# Antibody mutations at the surface of YafO

The target is YafO from Alteromonadales, an mRNA interferase of a family of bacterial toxins that cleave messenger RNA. The sequence used here may be one domain of the protein. The binding site combines a loop bearing aromatic, nonpolar and acidic side chains with neighbouring strands and parts of helices.

Target sequence: MEVSVEFSAKLEAGIEQYEFKIKPLQADLEAYFSGIKKPHYLGKDAPFERPEGIESAEVHHLHVFIEGISCLDTWEKSKTSDSYIVYTYGYMNEDAHLVMAIIKDGAHKKCRNHSTMRDFKKIAEEFREKC

Starting antibody Fv: VH: EVKLEESGGGLVQPGGSMKLSCAASGFNILRRHFDWVRQSPEKGLEWVAEIKNIHYNYAIHYAESVKGRFTVSRDDSKSSVYLQMNSLRAEDTGIYYCSGSGLQYWGQGTLVTVSA VL: QVVLTQSPGIMSASPGEKVTITCSASSSVSKLYWFQQKPGTSPKLWIYSTSKLLSGVPARFRGSGSGTSYSLTISRMEAEDAATYYCQQSSSRTATFGGGTKLEIK

The two are predicted to dock like this:
């Protein structure tokens, strides 16, 4: 099956402020999700487990290294950072992915916000129902 | 085409052990979660266990009825999922299905009969 | 653990009749799934996310419900709809099935 990566409409409207260009990032994520290669700036990939109920929506965070923001020592040790790509994937087509946010800095704190996580859950549920 | 094929079933005495295998093809199993589900005339469909993919650190969950007796595992390099069943009881008799991607894909099942 | 109770356990319907199969949960669930199984075959996912039909499922099927009360409805019974139907939920880290409803054609 062919991997696809979409960006939410809200994210596409603001993506240049995150130091990423949509087409190069999309291609890198497609290669990553296909298993072809993992770009060096992509790190630990894990689901969110909080708040309760988020797991059913398959909301994931992928750590990214951003030069000038991320701590290199932490990255070398664990491939973790305070910068996330937040994504989900389809329920019927698990190769279809939706990037819902790119958090440049302060990702741990931002993802403790219940309103933020509720919005991610809603967007993910809508994507998973259509895919 | 996605295909799941169970094997390893058969006749076993109470208290015995048996290992089921599930061979997967037609998709990249690294990205998939897998379940074991069994079926008997008396109980119908009964979920047995789940093993998640690498992003979930291969987290495993069991039905209470099998916890401590059954062990699920996977070998992504062989595109395979396994169910080790120990201390088998008559009530474990049934058809065992391997299911993928949140119960979307199902194999044909393998029969396990636990009888003296 | 959430217990799903299906009703009826077995029923018959004539061609063209409306069929309703119910699934009651012991506590609230967010989404419910339905499986169809014919003798000698594996279960097939039939209705997902409470109300969404899988591709290839006839439009006469409908899923509905919320909270603890869910149903599968066939607007006009066809002979090919004779099968056993199971409801299923996944909450937290477990899954459970209903006991099944065997639907027969008269």
């Amino acid at each position: 099956m062919e991997v696809s990566v979409e960006f939410s409409a809200k994210l596409e409207a603001g993506i240049e402020q995150y130091e990423f260009k949509i087409k190069p990032l999309q291609a890198d994520l497609e290669a990553y999700f296909s298993g072809i290669k993992k770009p060096h700036y992509l790190g630990k990939d894990a689901p969110f487990e909080r708040p309760e109920g988020i797991e059913s929506a398959e909301v994931h965070h992928l750590h990214v290294f951003i030069e000038g923001i991320s701590c290199l020592d932490t990255w070398e040790k664990s491939k973790t950072s305070d910068s996330y790509i937040v994504y989900t994937y389809g329920y019927m087509n698990e190769d279809a992915h939706l990037v819902m946010a790119i958090i440049k800095d302060g990702a741990h704190k931002k993802c403790r916000n219940h309103s933020t996580m509720r919005d991610f859950k809603k967007i993910a549920e809508e994507f998973r129902e259509k895919c | 085409e996605v295909k799941l094929e169970e094997s390893g079933g058969g006749l076993v005495q109470p208290g015995g052990s048996m290992k089921l295998s599930c061979a997967a093809s037609g998709f990249n199993i690294l990205r998939r979660h897998f379940d074991w589900v069994r079926q008997s005339p008396e109980k119908g469909l009964e979920w047995v266990a789940e093993i998640k993919n690498i992003h979930y650190n291969y987290a495993i969950h069991y039905a209470e009825s099998v916890k401590g007796r059954f062990t699920v595992s996977r070998d992504d390099s062989k595109s395979s999922v396994y169910l080790q069943m120990n201390s088998l009881r008559a009530e474990d008799t049934g058809i065992y299905y391997c299911s993928g991607s949140g119960l979307q894909y199902w194999g044909q099942g393998t029969l396990v009969t636990v009888s003296a | 653990q959430v217990v799903l109770t299906q009703s009826p356990g077995i029923m018959s319907a004539s061609p063209g009749e409306k069929v309703t199969i119910t699934c009651s949960a012991s506590s609230s669930v967010s989404k419910l799934y339905w499986f169809q199984q014919k003798p000698g075959t594996s279960p097939k996912l039939w209705i997902y996310s409470t109300s969404k039909l899988l591709s290839g499922v006839p439009a006469r099927f409908r899923g509905s419900g919320s909270g603890t009360s869910y149903s599968l409805t066939i607007s006009r019974m066809e002979a090919e709809d004779a099968a056993t139907y199971y409801c299923q939920q996944s909450s937290s880290r477990t899954a459970t099935f209903g006991g099944g409803t065997k639907l027969e054609i008269k």

Numbering runs sequentially along each chain and follows no antibody scheme. Binder residues carry the label VH or VL, and unlabelled residues belong to the target. All structures here are computed, so every effect on binding is a prediction, not a measurement. Each candidate carries one mutation and is compared with the parent, the best design up to that point.

## CDR-H1 and the CDR-L3 edge

Following VH R32N, the complex shows essentially unchanged predicted binding. The arginine in CDR-H1 lies against E94 and forms salt bridges with E94 and D95, whereas the shorter, neutral asparagine only grazes E94. Nearby, VH R31 gains contact with Y89 and VH H33 hydrogen-bonds to E58, while VH Y56 loses its packing against H60. The gains may offset the lost charge pairing, and the parent is retained.

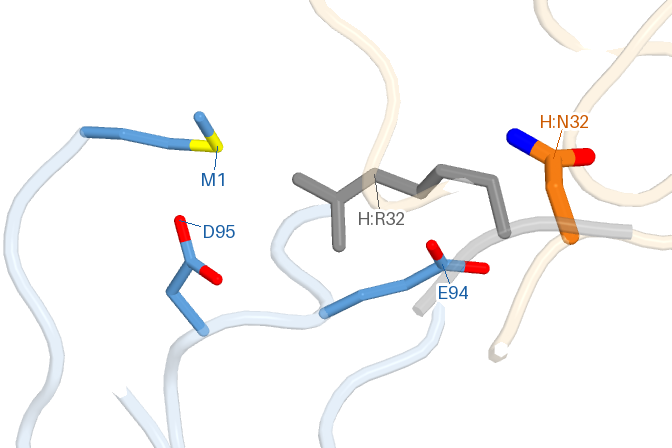
VH R32N beside target M1, E94 and D95, with the old side chain in gray, the new one in orange and target residues in blue. Here and below, any dashes link polar atoms that lie close in one sampled model; the text goes by what most predictions agree on, which may be fewer bonds.

The effect of VL R93P on predicted binding is neutral. Neither arginine nor proline makes lasting contact with the target from this CDR-L3 position, which probably explains why so drastic a chemical change is tolerated. It is not carried forward.

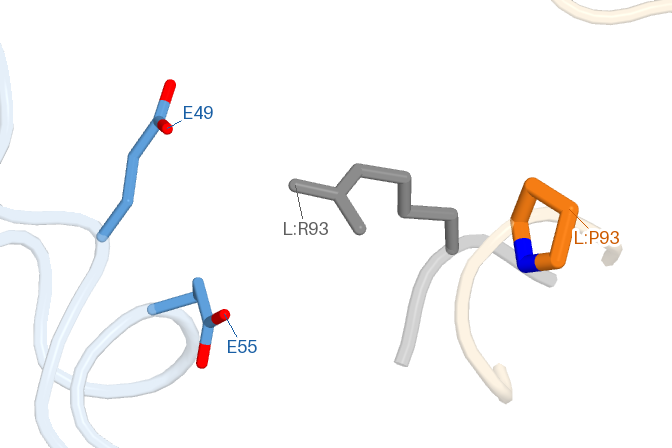
VL R93P with target E49 and E55.

All told, the VL S92M variant is predicted to bind no differently. The serine, also in CDR-L3, only brushes E55, and the longer methionine reaches far enough to rest against it. A nonpolar chain may gain little from an acidic neighbour, and the parent stands.

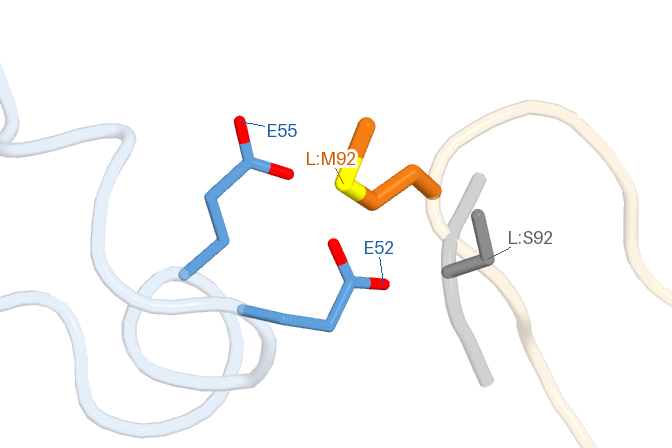
VL S92M with target E52 and E55.

After VH N28I, modelled binding stays about the same. In CDR-H1, isoleucine turns the asparagine's glancing contact with S34 into closer packing. A small polar serine offers little hydrophobic surface to bury, which may be why no advantage follows. The asparagine stays.

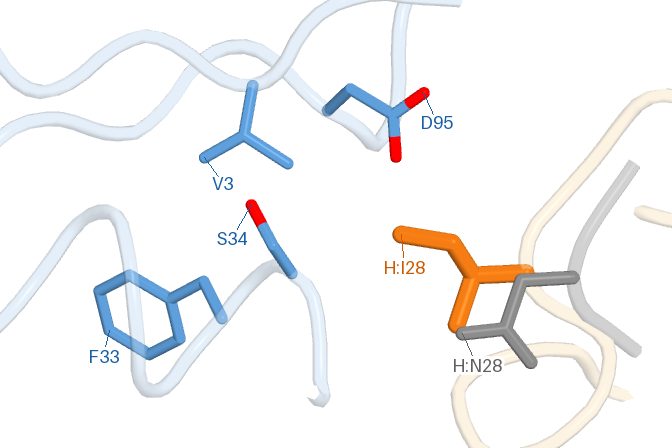
VH N28I with target V3, F33, S34 and D95.

The predicted effect of VL S92N is neutral. Asparagine gives up the serine's faint contact with E55 and finds no steady replacement. Since serine, methionine and asparagine fare alike, this position appears to contribute little, and the parent is kept.

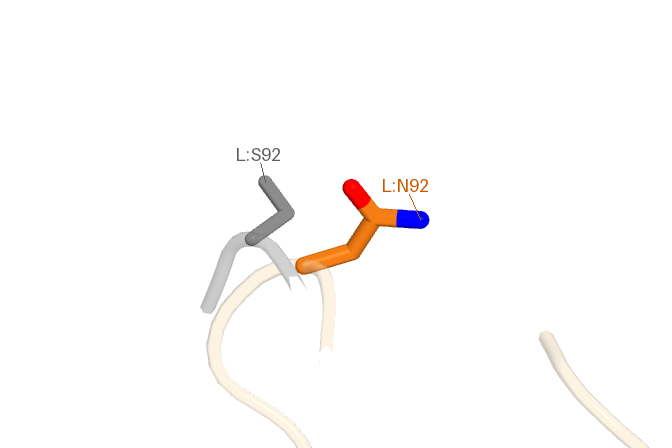
VL S92N, with no target residue near enough to be drawn.

The VH R31G variant is predicted to bind far more weakly and is discarded. In the parent, this CDR-H1 arginine lies against F33 and hydrogen-bonds to H97 and to the backbones of F33 and E94. With glycine, the model yields no reliable placement of the binder, so no new contacts can be described. Arginine's long chain and hydrogen-bonding tip probably anchor the antibody by spanning the helix at F33 and the loop at E94, although glycine may also loosen the CDR.

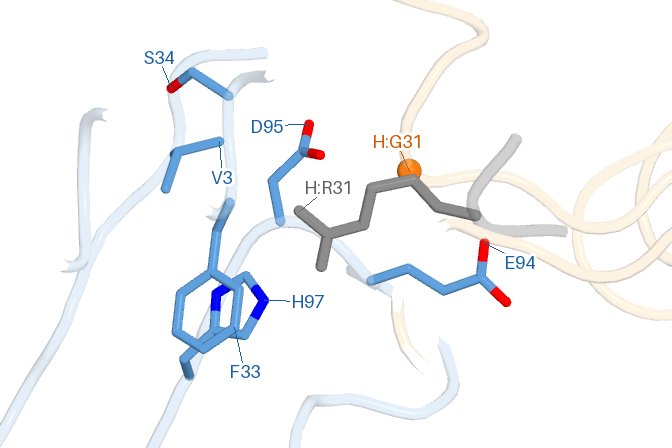
VH R31G with target V3, F33, S34, E94, D95 and H97.

## CDR-H3 and VL around the Y91–E94 loop

Following VH G102K, the complex shows greatly improved predicted binding. The glycine in CDR-H3 hardly reaches Y91. Lysine lies along that residue, hydrogen-bonds to its backbone and forms a salt bridge with E94. Its hydrocarbon stem and charged tip suit an aromatic residue next to an acid, apparently well enough to outweigh the nearby positive charge of R128.

The surrounding contacts also shift. VH N28 settles against S34 and hydrogen-bonds to the F33 backbone, VH Q104 moves its backbone hydrogen bond from Y91 to M92, and VL L54 loses contact with M92. Some of the gain may therefore come from a reseating of the whole interface. This candidate becomes the parent.

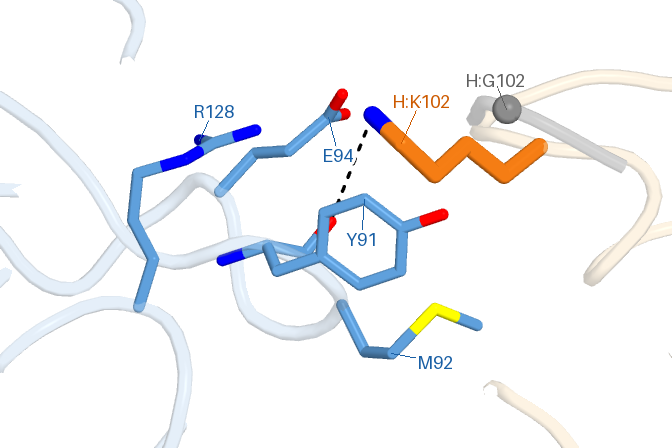
VH G102K with target Y91, M92, E94 and R128.

The effect of VL K31E on computed binding is neutral. This CDR-L1 lysine pairs with E129 in the starting design, but in the current parent it merely grazes Y91. Glutamate accepts a hydrogen bond from Y91, perhaps at a desolvation cost that cancels the benefit. The charge reversal is not adopted.

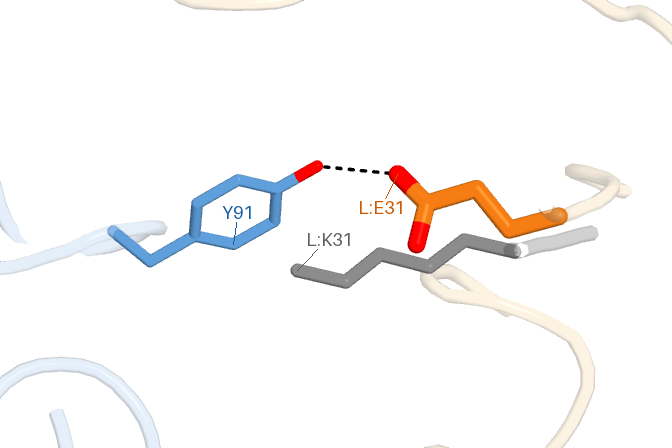
VL K31E with target Y91.

All told, the VH Q104Y variant is expected to bind much more weakly. The glutamine in CDR-H3 both rests on M92 and hydrogen-bonds to its backbone, and tyrosine preserves only the packing. VL L45 gains contact with M92, while VL K52 trades its hydrogen bond to the E129 backbone for packing against that residue. The likely lesson is that a slim amide can reach a backbone group that a rigid ring cannot, and added packing does not compensate. Glutamine is retained.

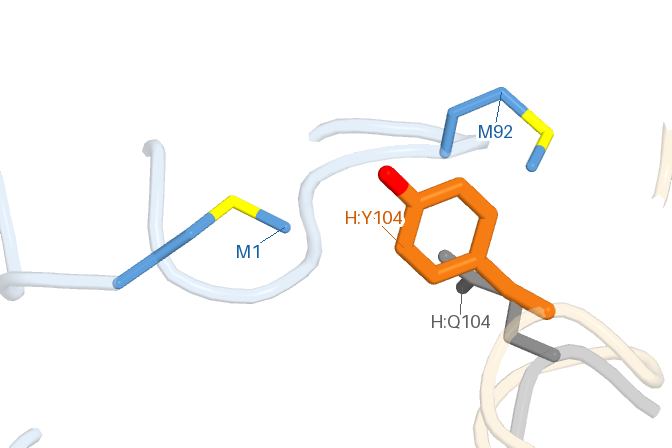
VH Q104Y with target M1 and M92.

With VL Y48V, the complex shows impaired predicted binding. This framework tyrosine lies across both Y91 and M92, whereas the smaller valine reaches only M92. VL L45 again comes against M92, but VL K52 loses its salt bridge with E129. The broad ring seems to be needed to cover the loop and may help position the neighbouring CDR-L2, so it stays.

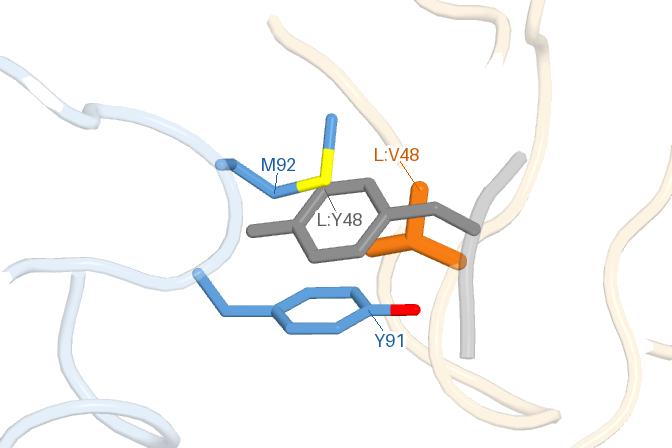
VL Y48V with target Y91 and M92.

The effect of VL K31Y on predicted binding is negative. Lysine's marginal contact with Y91 disappears, and tyrosine makes no stable contact of its own. So small a change does not explain the decline. Because glutamate is tolerated here, the loss of positive charge is an unlikely cause, and the parent is kept.

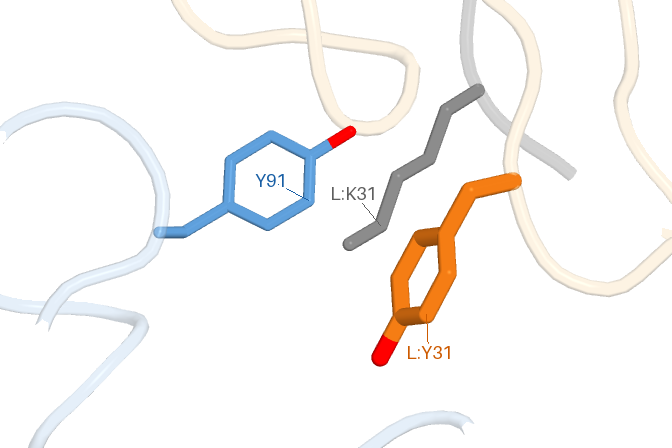
VL K31Y with target Y91.

The VH Y105W variant is predicted to bind about as well as the parent. The tyrosine in CDR-H3 has only a fleeting contact with M1, and tryptophan has no consistent partner. The position seems too peripheral for a larger ring to help, and the mutation is set aside.

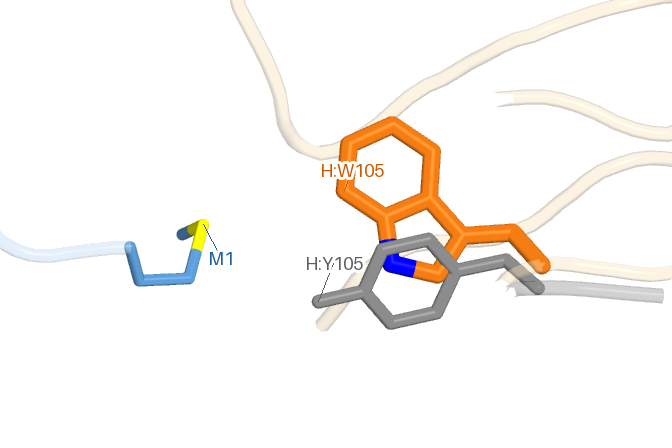
VH Y105W with target M1.

Following VL Y33N, modelled binding is essentially unchanged. The tyrosine in CDR-L1 hydrogen-bonds to Y91, and the shorter asparagine loses touch with the target. That bond appears dispensable, possibly because VH K102 and VL Y48 also engage Y91 in this parent. The tyrosine remains.

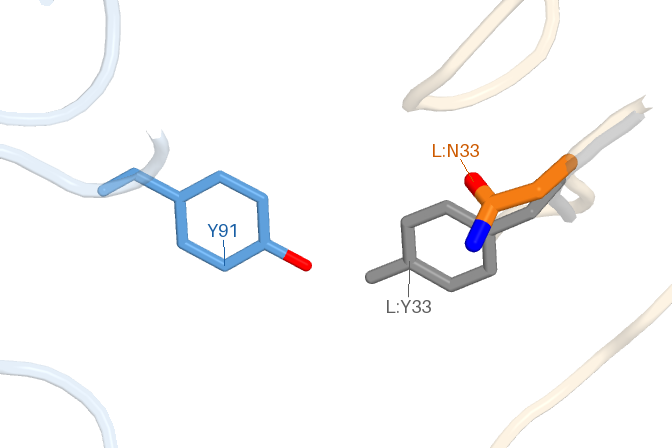
VL Y33N with target Y91.

## CDR-H2 and CDR-H1 near the target strands

The predicted effect of VH H55F is neutral. The histidine in CDR-H2 rests on D45 and hydrogen-bonds to its backbone. Phenylalanine cannot make that bond but spreads over D45, A46, P47 and H60. Meanwhile, VH R31 exchanges its hydrogen bond to H97 for a salt bridge with D45, and VH Y56 shifts its packing from H60 to E58. Gains and losses seem to balance, and the parent stands.

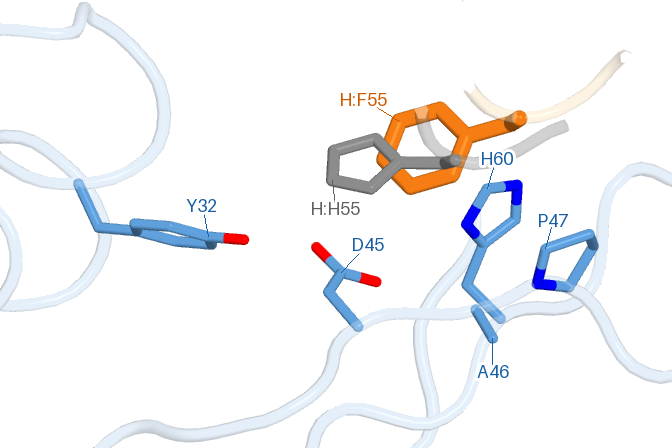
VH H55F with target Y32, D45, A46, P47 and H60.

All told, the VH H55P variant is predicted to bind more strongly. Proline keeps the packing against D45 without histidine's backbone hydrogen bond, and VH R31 again leaves H97 to pair with D45. Phenylalanine produces the same switch with no net gain, so the salt bridge alone does not account for the result. Proline may stiffen CDR-H2 in a favourable shape, or its compact ring may leave VH Y56 undisturbed. This candidate becomes the parent.

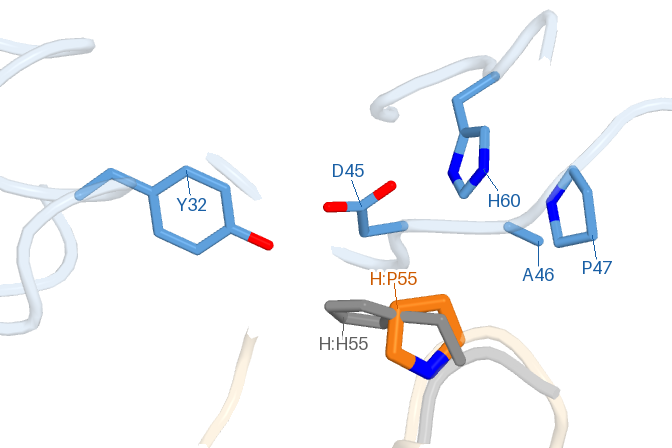
VH H55P with target Y32, D45, A46, P47 and H60.

After VH L30G, the complex shows impaired predicted binding. Neither residue has a steady target contact at this CDR-H1 position, yet VH Y56 loses its hydrogen bond to H60. The leucine plausibly supports the binding loops from within the antibody, a role glycine cannot fill. The mutation is rejected.

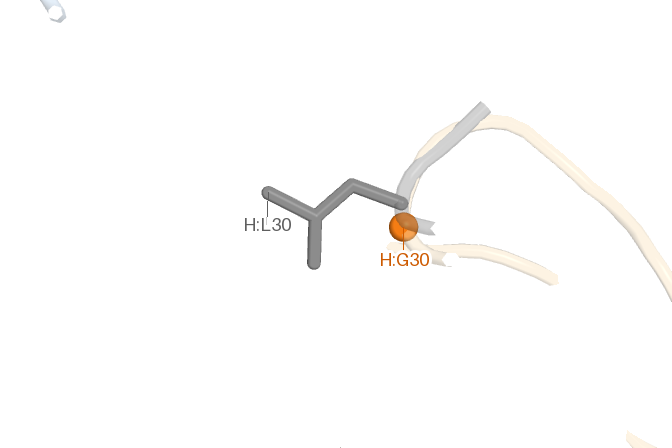
VH L30G, with no target residue near enough to be drawn.

## The assembled interface

The best design overall carries VH G102K and VH H55P. It is predicted to bind far better than the starting antibody, though confidence in its modelled interface is only moderate.

Final design: VH: EVKLEESGGGLVQPGGSMKLSCAASGFNILRRHFDWVRQSPEKGLEWVAEIKNIPYNYAIHYAESVKGRFTVSRDDSKSSVYLQMNSLRAEDTGIYYCSGSKLQYWGQGTLVTVSA VL: QVVLTQSPGIMSASPGEKVTITCSASSSVSKLYWFQQKPGTSPKLWIYSTSKLLSGVPARFRGSGSGTSYSLTISRMEAEDAATYYCQQSSSRTATFGGGTKLEIK

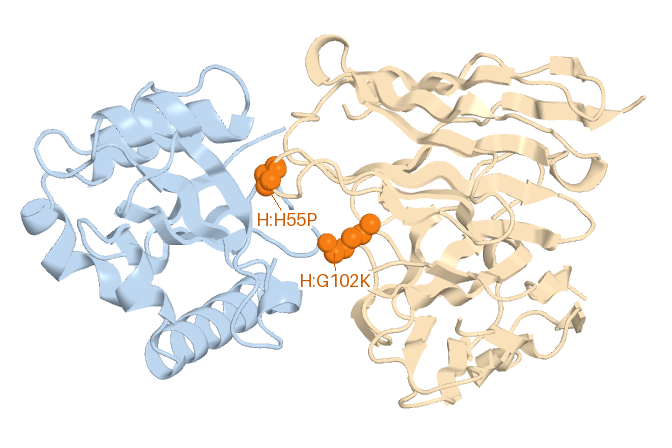
The whole final complex, with the target in pale blue, the binder in pale orange and the side chains at VH G102K and VH H55P as orange spheres.

The predictions favor a binder that closes around the loop containing Y91, M92 and E94. This calls for a long, positive side chain at VH 102 to lie on Y91 and pair with E94, an amide at VH 104 to reach the M92 backbone, and an aromatic ring at VL 48 to cover Y91 and M92. They also favor arginine at VH 31, which in the final model rests on F33, pairs with D45 and hydrogen-bonds to Y87. Beside the strands, proline is the best residue tried at VH 55, and leucine at VH 30 appears to support the contact of VH Y56 with H60.

The changes to avoid are glycine at VH 30 or VH 31, valine at VL 48, and tyrosine at VH 104 or VL 31. Extra packing at VH 28 or VL 92 brings no predicted gain, and VH 32, VH 105, VL 33 and VL 93 tolerate the substitutions tried. On these models, the target chiefly rewards side chains long enough to combine packing with a well-placed charge or backbone hydrogen bond.